User: One lysine on a helix of my target meets both CDR3 loops of an antibody Fv. The target is a PemK/MazF family toxin from an Enterobacterales type II toxin-antitoxin system.

Target: MHSKIEPLPKTGDIVWLQPSEEWGVDTPKRRPGVVLGVSKLRHEIIVAFGTSQKKHKLYPSEFLIQKADGDDVFGLSGLSYDTKFDLARTSILPFTTEFFSKAPRKNNVPYPKLGSVHITYYKAMCKAKNNSK

Starting design: VH: QVQLVQSGAEVKKPGASVKVSCKAFGYTFTDYFIHWVRQAPGQGLEWVGWIKPNNGYTNYAQKFQGRVTMTRDTSISTAYMELSRLRSDDTAVYYCARATLPNSPVDIWGQGTMVTVSS VL: DIQMTQSPSSVSASVGDRVTIACRASESDVFSVNWYQQRPGKAPQLLIYATDDLQSGVPSRFSGSGSGTDFTLTINSLQPEDFATYYCQQGWGFDLTFGGGTKLEIK

This is the structural model for those sequences.
Amino acid sequence: MHSKIEPLPKTGDIVWLQPSEEWGVDTPKRRPGVVLGVSKLRHEIIVAFGTSQKKHKLYPSEFLIQKADGDDVFGLSGLSYDTKFDLARTSILPFTTEFFSKAPRKNNVPYPKLGSVHITYYKAMCKAKNNSK
Amino acid sequence: QVQLVQSGAEVKKPGASVKVSCKAFGYTFTDYFIHWVRQAPGQGLEWVGWIKPNNGYTNYAQKFQGRVTMTRDTSISTAYMELSRLRSDDTAVYYCARATLPNSPVDIWGQGTMVTVSS
Amino acid sequence: DIQMTQSPSSVSASVGDRVTIACRASESDVFSVNWYQQRPGKAPQLLIYATDDLQSGVPSRFSGSGSGTDFTLTINSLQPEDFATYYCQQGWGFDLTFGGGTKLEIK
Repeated sequence: MHSKIEPLPKTGDIVWLQPSEEWGVDTPKRRPGVVLGVSKLRHEIIVAFGTSQKKHKLYPSEFLIQKADGDDVFGLSGLSYDTKFDLARTSILPFTTEFFSKAPRKNNVPYPKLGSVHITYYKAMCKAKNNSK
Repeated sequence: QVQLVQSGAEVKKPGASVKVSCKAFGYTFTDYFIHWVRQAPGQGLEWVGWIKPNNGYTNYAQKFQGRVTMTRDTSISTAYMELSRLRSDDTAVYYCARATLPNSPVDIWGQGTMVTVSS
Repeated sequence: DIQMTQSPSSVSASVGDRVTIACRASESDVFSVNWYQQRPGKAPQLLIYATDDLQSGVPSRFSGSGSGTDFTLTINSLQPEDFATYYCQQGWGFDLTFGGGTKLEIK
């Protein structure tokens, strides 16, 4: 039985996803996700998936957090690499050990939070969400 | 074009149930969440719940837990909201509306279904 | 749970006036709001999304602004067709959370 993780994250937090057998993917790897919404009643979150693979194209449903945006801005995310998030690729997931694992390099904090989206990205997130068709 | 068309007005007695339908046209039904929002006469908008049509997953406002059931039939691109144990303060216009995510802007609304609960 | 408080609850104004409607969130983790217009006897319609982006077909006399907990809708040069009720709605919940509405009456 998988355990609930507490506390719940906040919208805009960046969390560390882990593969689950329910995903049904061939070779899933752990990846960052951005929290788009939280349900206290259901202990669930809406999460958009991120990828550190650099692509020269950024689709309208995507936004990018990159080192070039500045140390303070990028550093708040807790990401190691430039990462784009696709708001057309989302899931509603129970916030449990089935779907989330300890953030890497957070040994003394057994919690799946990497960091948070800096306020300067809020508009880009909104635009990506509105273009997630 | 893109639209949501709801079933007709209903008059019910207290204690009865009502089931309102919402048929989608002009878009892929399973790509969008369907919200249900009600509006009592002279009052504001009140969120009732949403359904994800591709898998039937639902989320209801706490006020309606235990009295509302939202379902869908993907073969006819139709969402349903059933409200049970009706009382007079359930009198309202009930709207369905679509959004790409539960918190996305709602861009298309149904025309509304008046449900009147009176003895 | 985030609550959205609108003010004023009603306003009377003349054609040509500038009207501002306020919306306040109970928590500071609201990233943006959406605004809806509801004409009498009609379903609501999306007016502004992402705080300040106009929906397609919305006249430029409408504008939105705000951040943190405080958001506003402004109508410049009020027209007769703007007689309606306006609702704000938080943009980043797990549900739809509406403000109480502001009824705009034309003198």

Model: That is target Lys129. Every structure and binding outcome here is computed, and none is measured. Numbering is sequential along each chain; binder residues carry VH or VL, and all others are the target's. The reference is the best design so far.

User: VL Phe94 lies against Gly37 to Ser39, Glu44 to Ile46, and Ile92, while VL Gly93 grazes Gly37 and VH Ser104 grazes Lys129. Is the target predicted to be held more firmly with VL phenylalanine 94 to tyrosine, VL glycine 93 to serine and VH serine 104 to glutamine?

Model: No, far less firmly, and no reliable pose emerges. The snug site around VL Phe94 may not accept a hydroxyl, but any of the three mutations could be responsible.

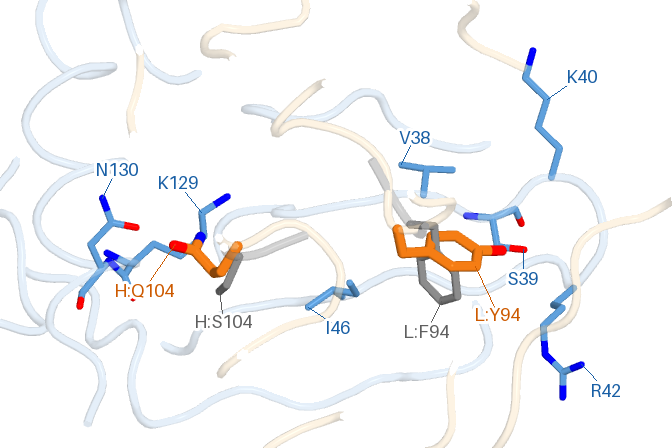
VL phenylalanine 94 to tyrosine and VH serine 104 to glutamine, overlaid on the earlier pose near Val38, Ile46 and Lys129, with old side chains gray, new ones orange and target residues blue. Only one of the repeated predictions is pictured each time, with dashes for its possible hydrogen bonds; the text follows the consensus of the predictions, so the two can differ.

User: VH Asn103 hydrogen-bonds to Lys129 and the Leu36 backbone, and VL Asp53 forms salt bridges with Lys123 and Lys127. Where does a variant with VH asparagine 103 to aspartate and VL aspartate 53 to glutamate stand?

Model: Far behind the reference in predicted binding, with an uncertain pose. Aspartate lacks the amide that could donate a hydrogen bond to the Leu36 backbone, a plausible cause that this pair cannot isolate.

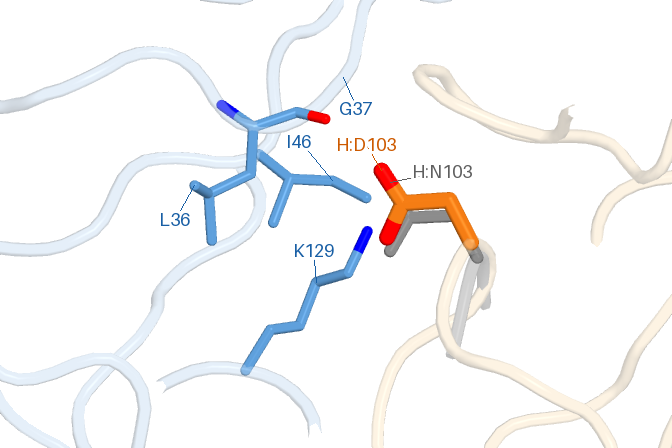
VH asparagine 103 to aspartate, near Leu36 and Lys129.

User: VL Tyr49 rests on Asn130. Does VL tyrosine 49 to threonine, together with the lysine-paired VL aspartate 53 to isoleucine, bring stronger binding?

Model: Yes, stronger binding is predicted, and both mutations carry forward. VL Thr49 hydrogen-bonds to Asn130, which VL Ile53 only brushes. The salt bridges disappear, as do hydrogen bonds to Ser132 and Lys123. Exposed charge pairs may be worth little here, though neither mutation can be credited alone.

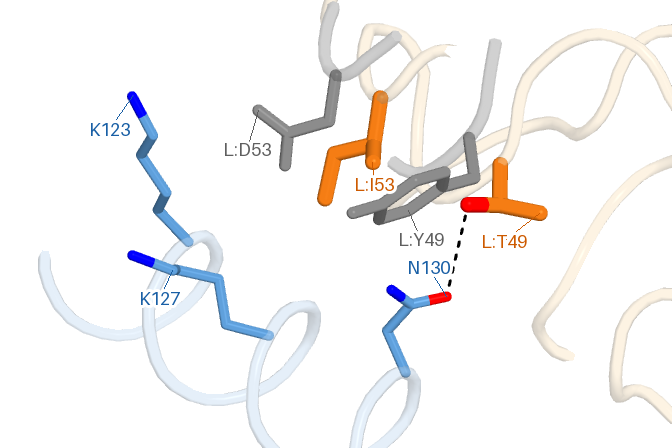
VL aspartate 53 to isoleucine and VL tyrosine 49 to threonine, near Lys123, Lys127 and Asn130.

User: VL Phe31 touches Thr11, Gly12, Tyr122 and Met125. Is binding gained or reduced with VL phenylalanine 31 to isoleucine?

Model: Gained, in the prediction, so this becomes the reference. VL Ile31 keeps just Tyr122, but the hydrogen bonds to Ser132 and Lys123 return, and VL Glu27 pairs with Lys40. A smaller hydrophobic side chain may let neighboring loops settle better.

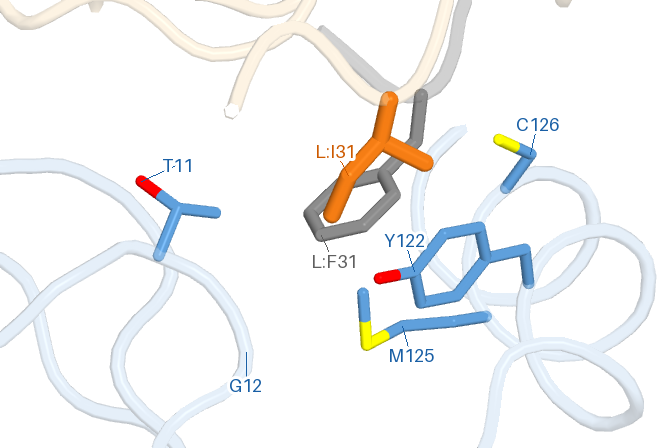
VL phenylalanine 31 to isoleucine, near Thr11, Tyr122 and Met125.

User: VL Ser32 just reaches Cys126. I'm curious whether VL serine 32 to arginine holds the target more firmly.

Model: No, far less firmly, as modelled. The arginine lies against Lys123 and Cys126, and VL Ala50 loses its backbone hydrogen bond to Lys123. Bulk and positive charge probably suit this lysine-rich helix poorly.

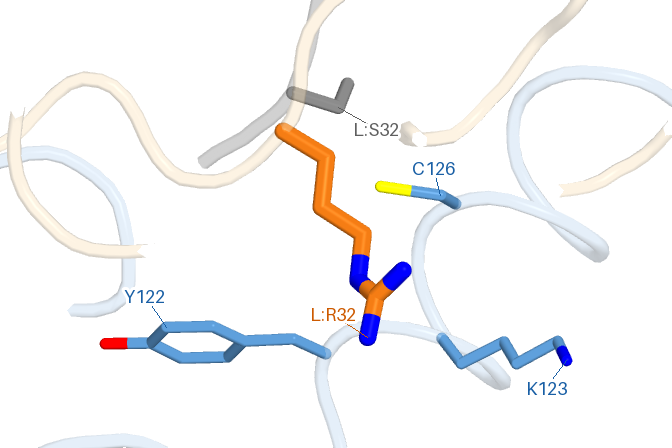
VL serine 32 to arginine, near Lys123 and Cys126.

User: VH Pro105 skims Lys129 and Asn130, VH Asp107 has no lasting contact, and VL Thr49 bonds to Asn130. Where do VH proline 105 to glutamate, VH aspartate 107 to isoleucine and VL threonine 49 to tyrosine leave the design?

Model: Ahead in predicted binding, making it the new reference. VH Glu105 and the restored VL Tyr49 both press against Asn130 and hydrogen-bond to it. VH Ile107 grazes Lys133, and VL Ile53 now meets Lys123. Surrounding the Asn130 amide with polar partners likely helps, although the mutations arrive together.

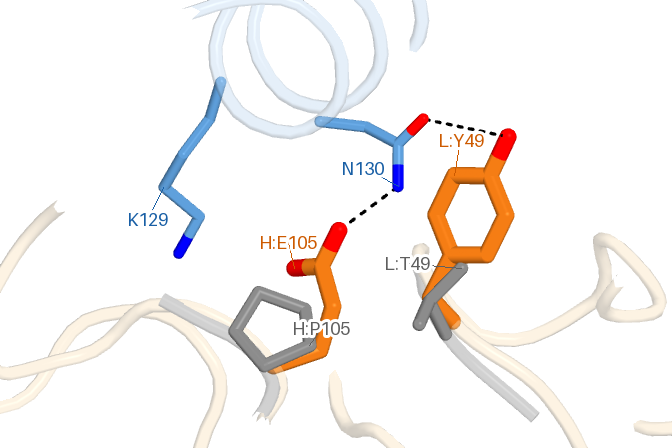
VH proline 105 to glutamate and VL threonine 49 to tyrosine, near Lys129 and Asn130.

User: The backbone of VH Thr58 hydrogen-bonds to Arg42. Does VH threonine 58 to asparagine strengthen binding?

Model: No, predicted binding weakens greatly. That bond survives, yet VH Asn103 loses a hydrogen bond to Lys129, and VH Glu105 loses its bond to Asn130. The local contacts don't explain these distant losses.

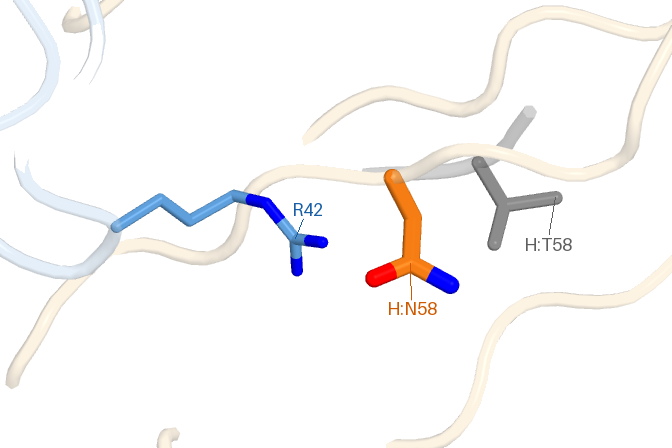
VH threonine 58 to asparagine, beside Arg42.

User: VH Glu105 sits against Asn130 and bonds to it. Is binding gained or reduced with VH glutamate 105 to threonine?

Model: Sharply reduced, by prediction. Threonine hardly reaches Asn130, and contacts with Thr90 and Ile92 are lost, along with a hydrogen bond to Lys129. A short, branched side chain may unsettle CDR-H3.

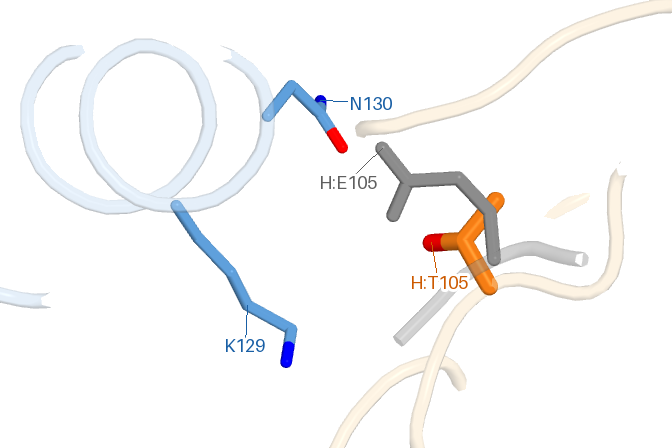
VH glutamate 105 to threonine, near Lys129 and Asn130.

User: VH Tyr57 hydrogen-bonds to Arg42 and Glu44. Does VH tyrosine 57 to glycine leave the target more firmly bound?

Model: No, the computed hold is far weaker. Glycine makes no lasting contact, and hydrogen bonds to Lys40, Lys129 and Asn130 also go. The tyrosine's reach and hydroxyl probably secure this charged edge.

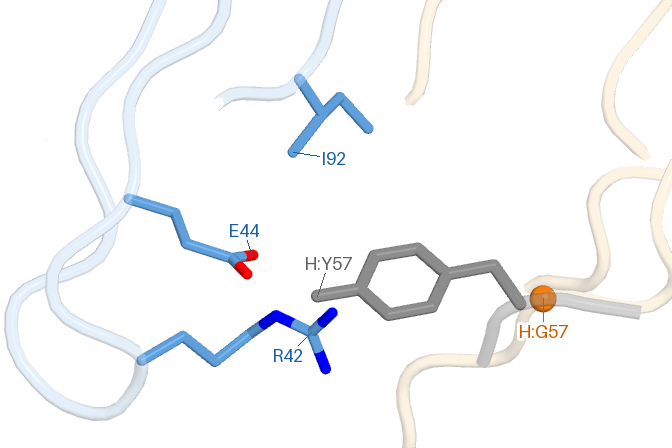
VH tyrosine 57 to glycine, near Arg42, Glu44 and Ile92.

User: VH Thr100 leans on Lys133, and VL Tyr49 bonds to Asn130. Where does the variant with VH threonine 100 to valine and VL tyrosine 49 to leucine stand?

Model: Behind the reference in predicted binding. Both new residues keep those neighbors, but leucine cannot hydrogen-bond to Asn130, and VH Glu105 lets go of it too. That seems the likelier cause, though valine may contribute.

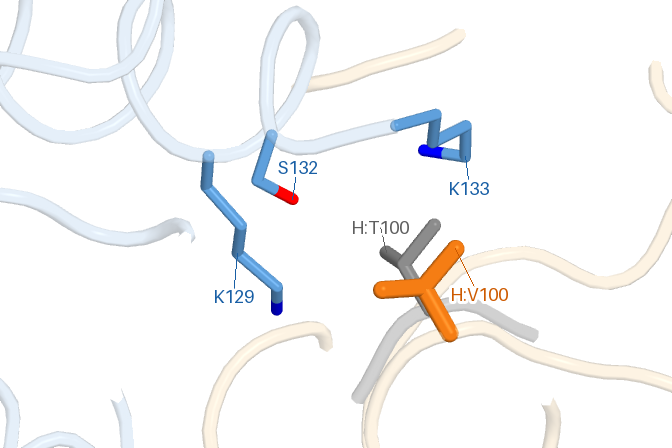
VH threonine 100 to valine, near Ser132 and Lys133.

User: VH Tyr57 holds Arg42 and Glu44, VL Ile53 lies along Lys123 and Lys127, and VL Gly93 skims Leu36, Gly37 and Ile46. Do VH tyrosine 57 to asparagine, VL isoleucine 53 to glutamine and VL glycine 93 to tryptophan bring stronger binding?

Model: No, modelled binding is much weaker. VL Trp93 reaches Lys40, but the other two disengage. Losing VH Tyr57 may again be costly, though its share is unresolved.

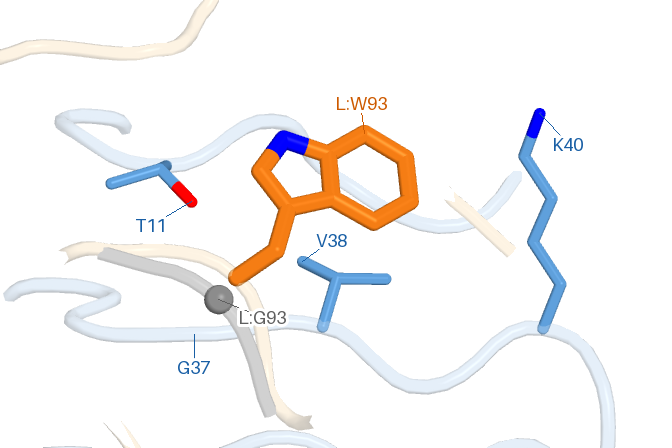
VL glycine 93 to tryptophan, near Gly37 and Lys40.

User: Returning to the partners of Asn130, is binding gained or reduced with VH glutamate 105 to alanine?

Model: Reduced, in the prediction. Alanine has no steady contact, although VH Thr100 gains a bond to the Lys133 backbone. This supports a role for glutamate's reach, and the milder loss suggests that threonine carries an extra penalty for its shape.

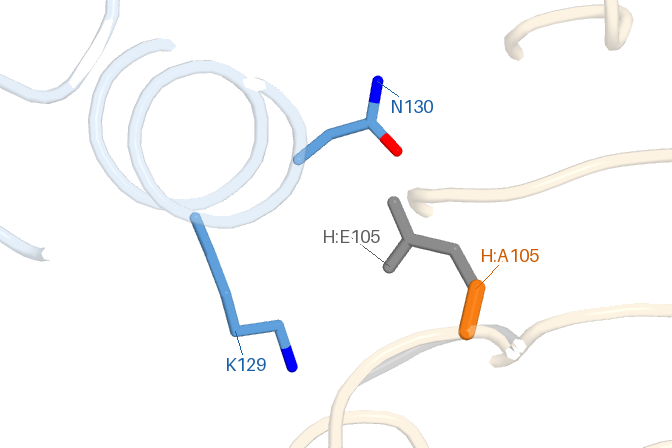
VH glutamate 105 to alanine, near Lys129 and Asn130.

User: VL Ile31 now touches Thr11 and Tyr122. Does the reversal, VL isoleucine 31 to phenylalanine, give a firmer hold?

Model: No, a far looser one is predicted. The ring regains Gly12 and Met125, while hydrogen bonds to Lys40, Lys129 and Asn130 vanish. Both directions of this swap suggest that the ring's extra contacts compromise the wider fit.

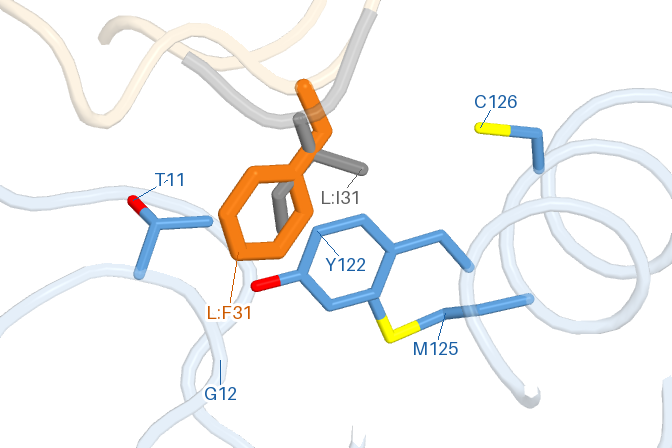
VL isoleucine 31 to phenylalanine, near Gly12, Tyr122 and Met125.

User: VH Ser104 lightly touches Lys129. Where does the VH serine 104 to glutamate variant stand?

Model: Far behind the reference in computed binding. Glutamate contacts Lys129 and forms a salt bridge with Lys133, but VH Asn103 loses a bond to Lys129 and VH Glu105 its packing against Asn130. The new charge pair may pull the loop out of position.

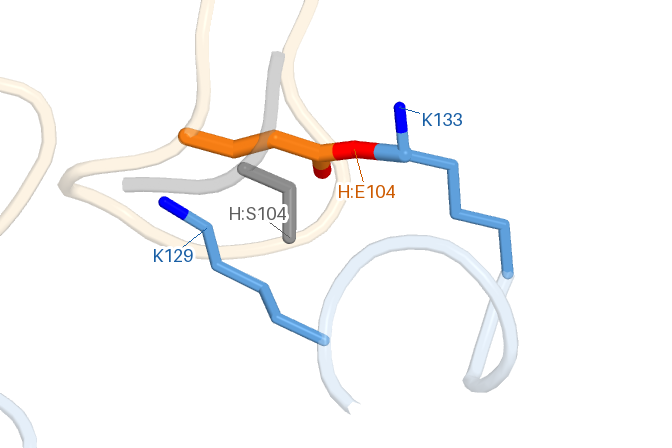
VH serine 104 to glutamate, near Lys129 and Lys133.

User: VH Thr58 bonds to Arg42, VL Ala50 touches Cys126, and VL Phe94 nestles among Val38, Ser39, Glu44 to Ile46, and Ile92. Do VH threonine 58 to leucine, VL alanine 50 to valine and VL phenylalanine 94 to leucine strengthen binding?

Model: No, predicted binding falls steeply. The first two keep their contacts. VL Leu94 gains Gly37 and a backbone bond with Val38, but loses Glu44, Ile45 and Ile92. It may underfill the site, although changing VH Thr58 alone, to asparagine, is also costly.

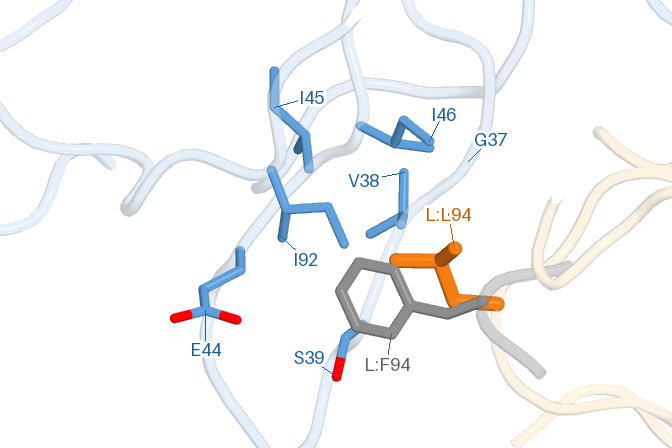
VL phenylalanine 94 to leucine, near Val38, Ile46 and Ile92.

User: Which design is best overall?

Model: The one carrying VH proline 105 to glutamate, VH aspartate 107 to isoleucine, VL phenylalanine 31 to isoleucine and VL aspartate 53 to isoleucine. Its predicted binding is far better than the starting design's, with a confidently modelled interface.

Final design: VH: QVQLVQSGAEVKKPGASVKVSCKAFGYTFTDYFIHWVRQAPGQGLEWVGWIKPNNGYTNYAQKFQGRVTMTRDTSISTAYMELSRLRSDDTAVYYCARATLPNSEVIIWGQGTMVTVSS VL: DIQMTQSPSSVSASVGDRVTIACRASESDVISVNWYQQRPGKAPQLLIYATDILQSGVPSRFSGSGSGTDFTLTINSLQPEDFATYYCQQGWGFDLTFGGGTKLEIK

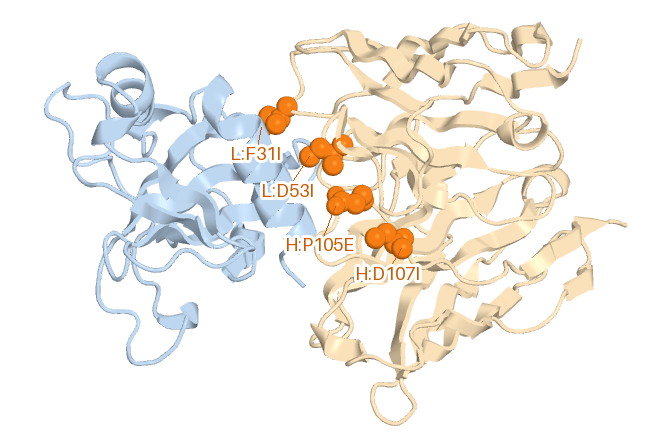
The final complex, with the target pale blue, the binder pale orange and side chains that differ from the start as orange spheres.

User: What does this target want from a binder?

Model: The predictions favor polar partners for the target's helix: VH Asn103 and the VL Gly91 backbone at Lys129, and VH Glu105 and VL Tyr49 at Asn130. Across the site, they favor VH Tyr57 bonding to Arg42 and Glu44. The aromatic VL Trp92 and VL Phe94 supply broad packing, though neither is tested alone. Isoleucine suits VL 31 and is compatible with VL 53.

They disfavor phenylalanine at VL 31, arginine at VL 32, asparagine at VH 58, glutamate at VH 104, and short side chains at VH 57 or VH 105. An added local contact tends not to pay when the hold on Lys129 and Asn130 slips.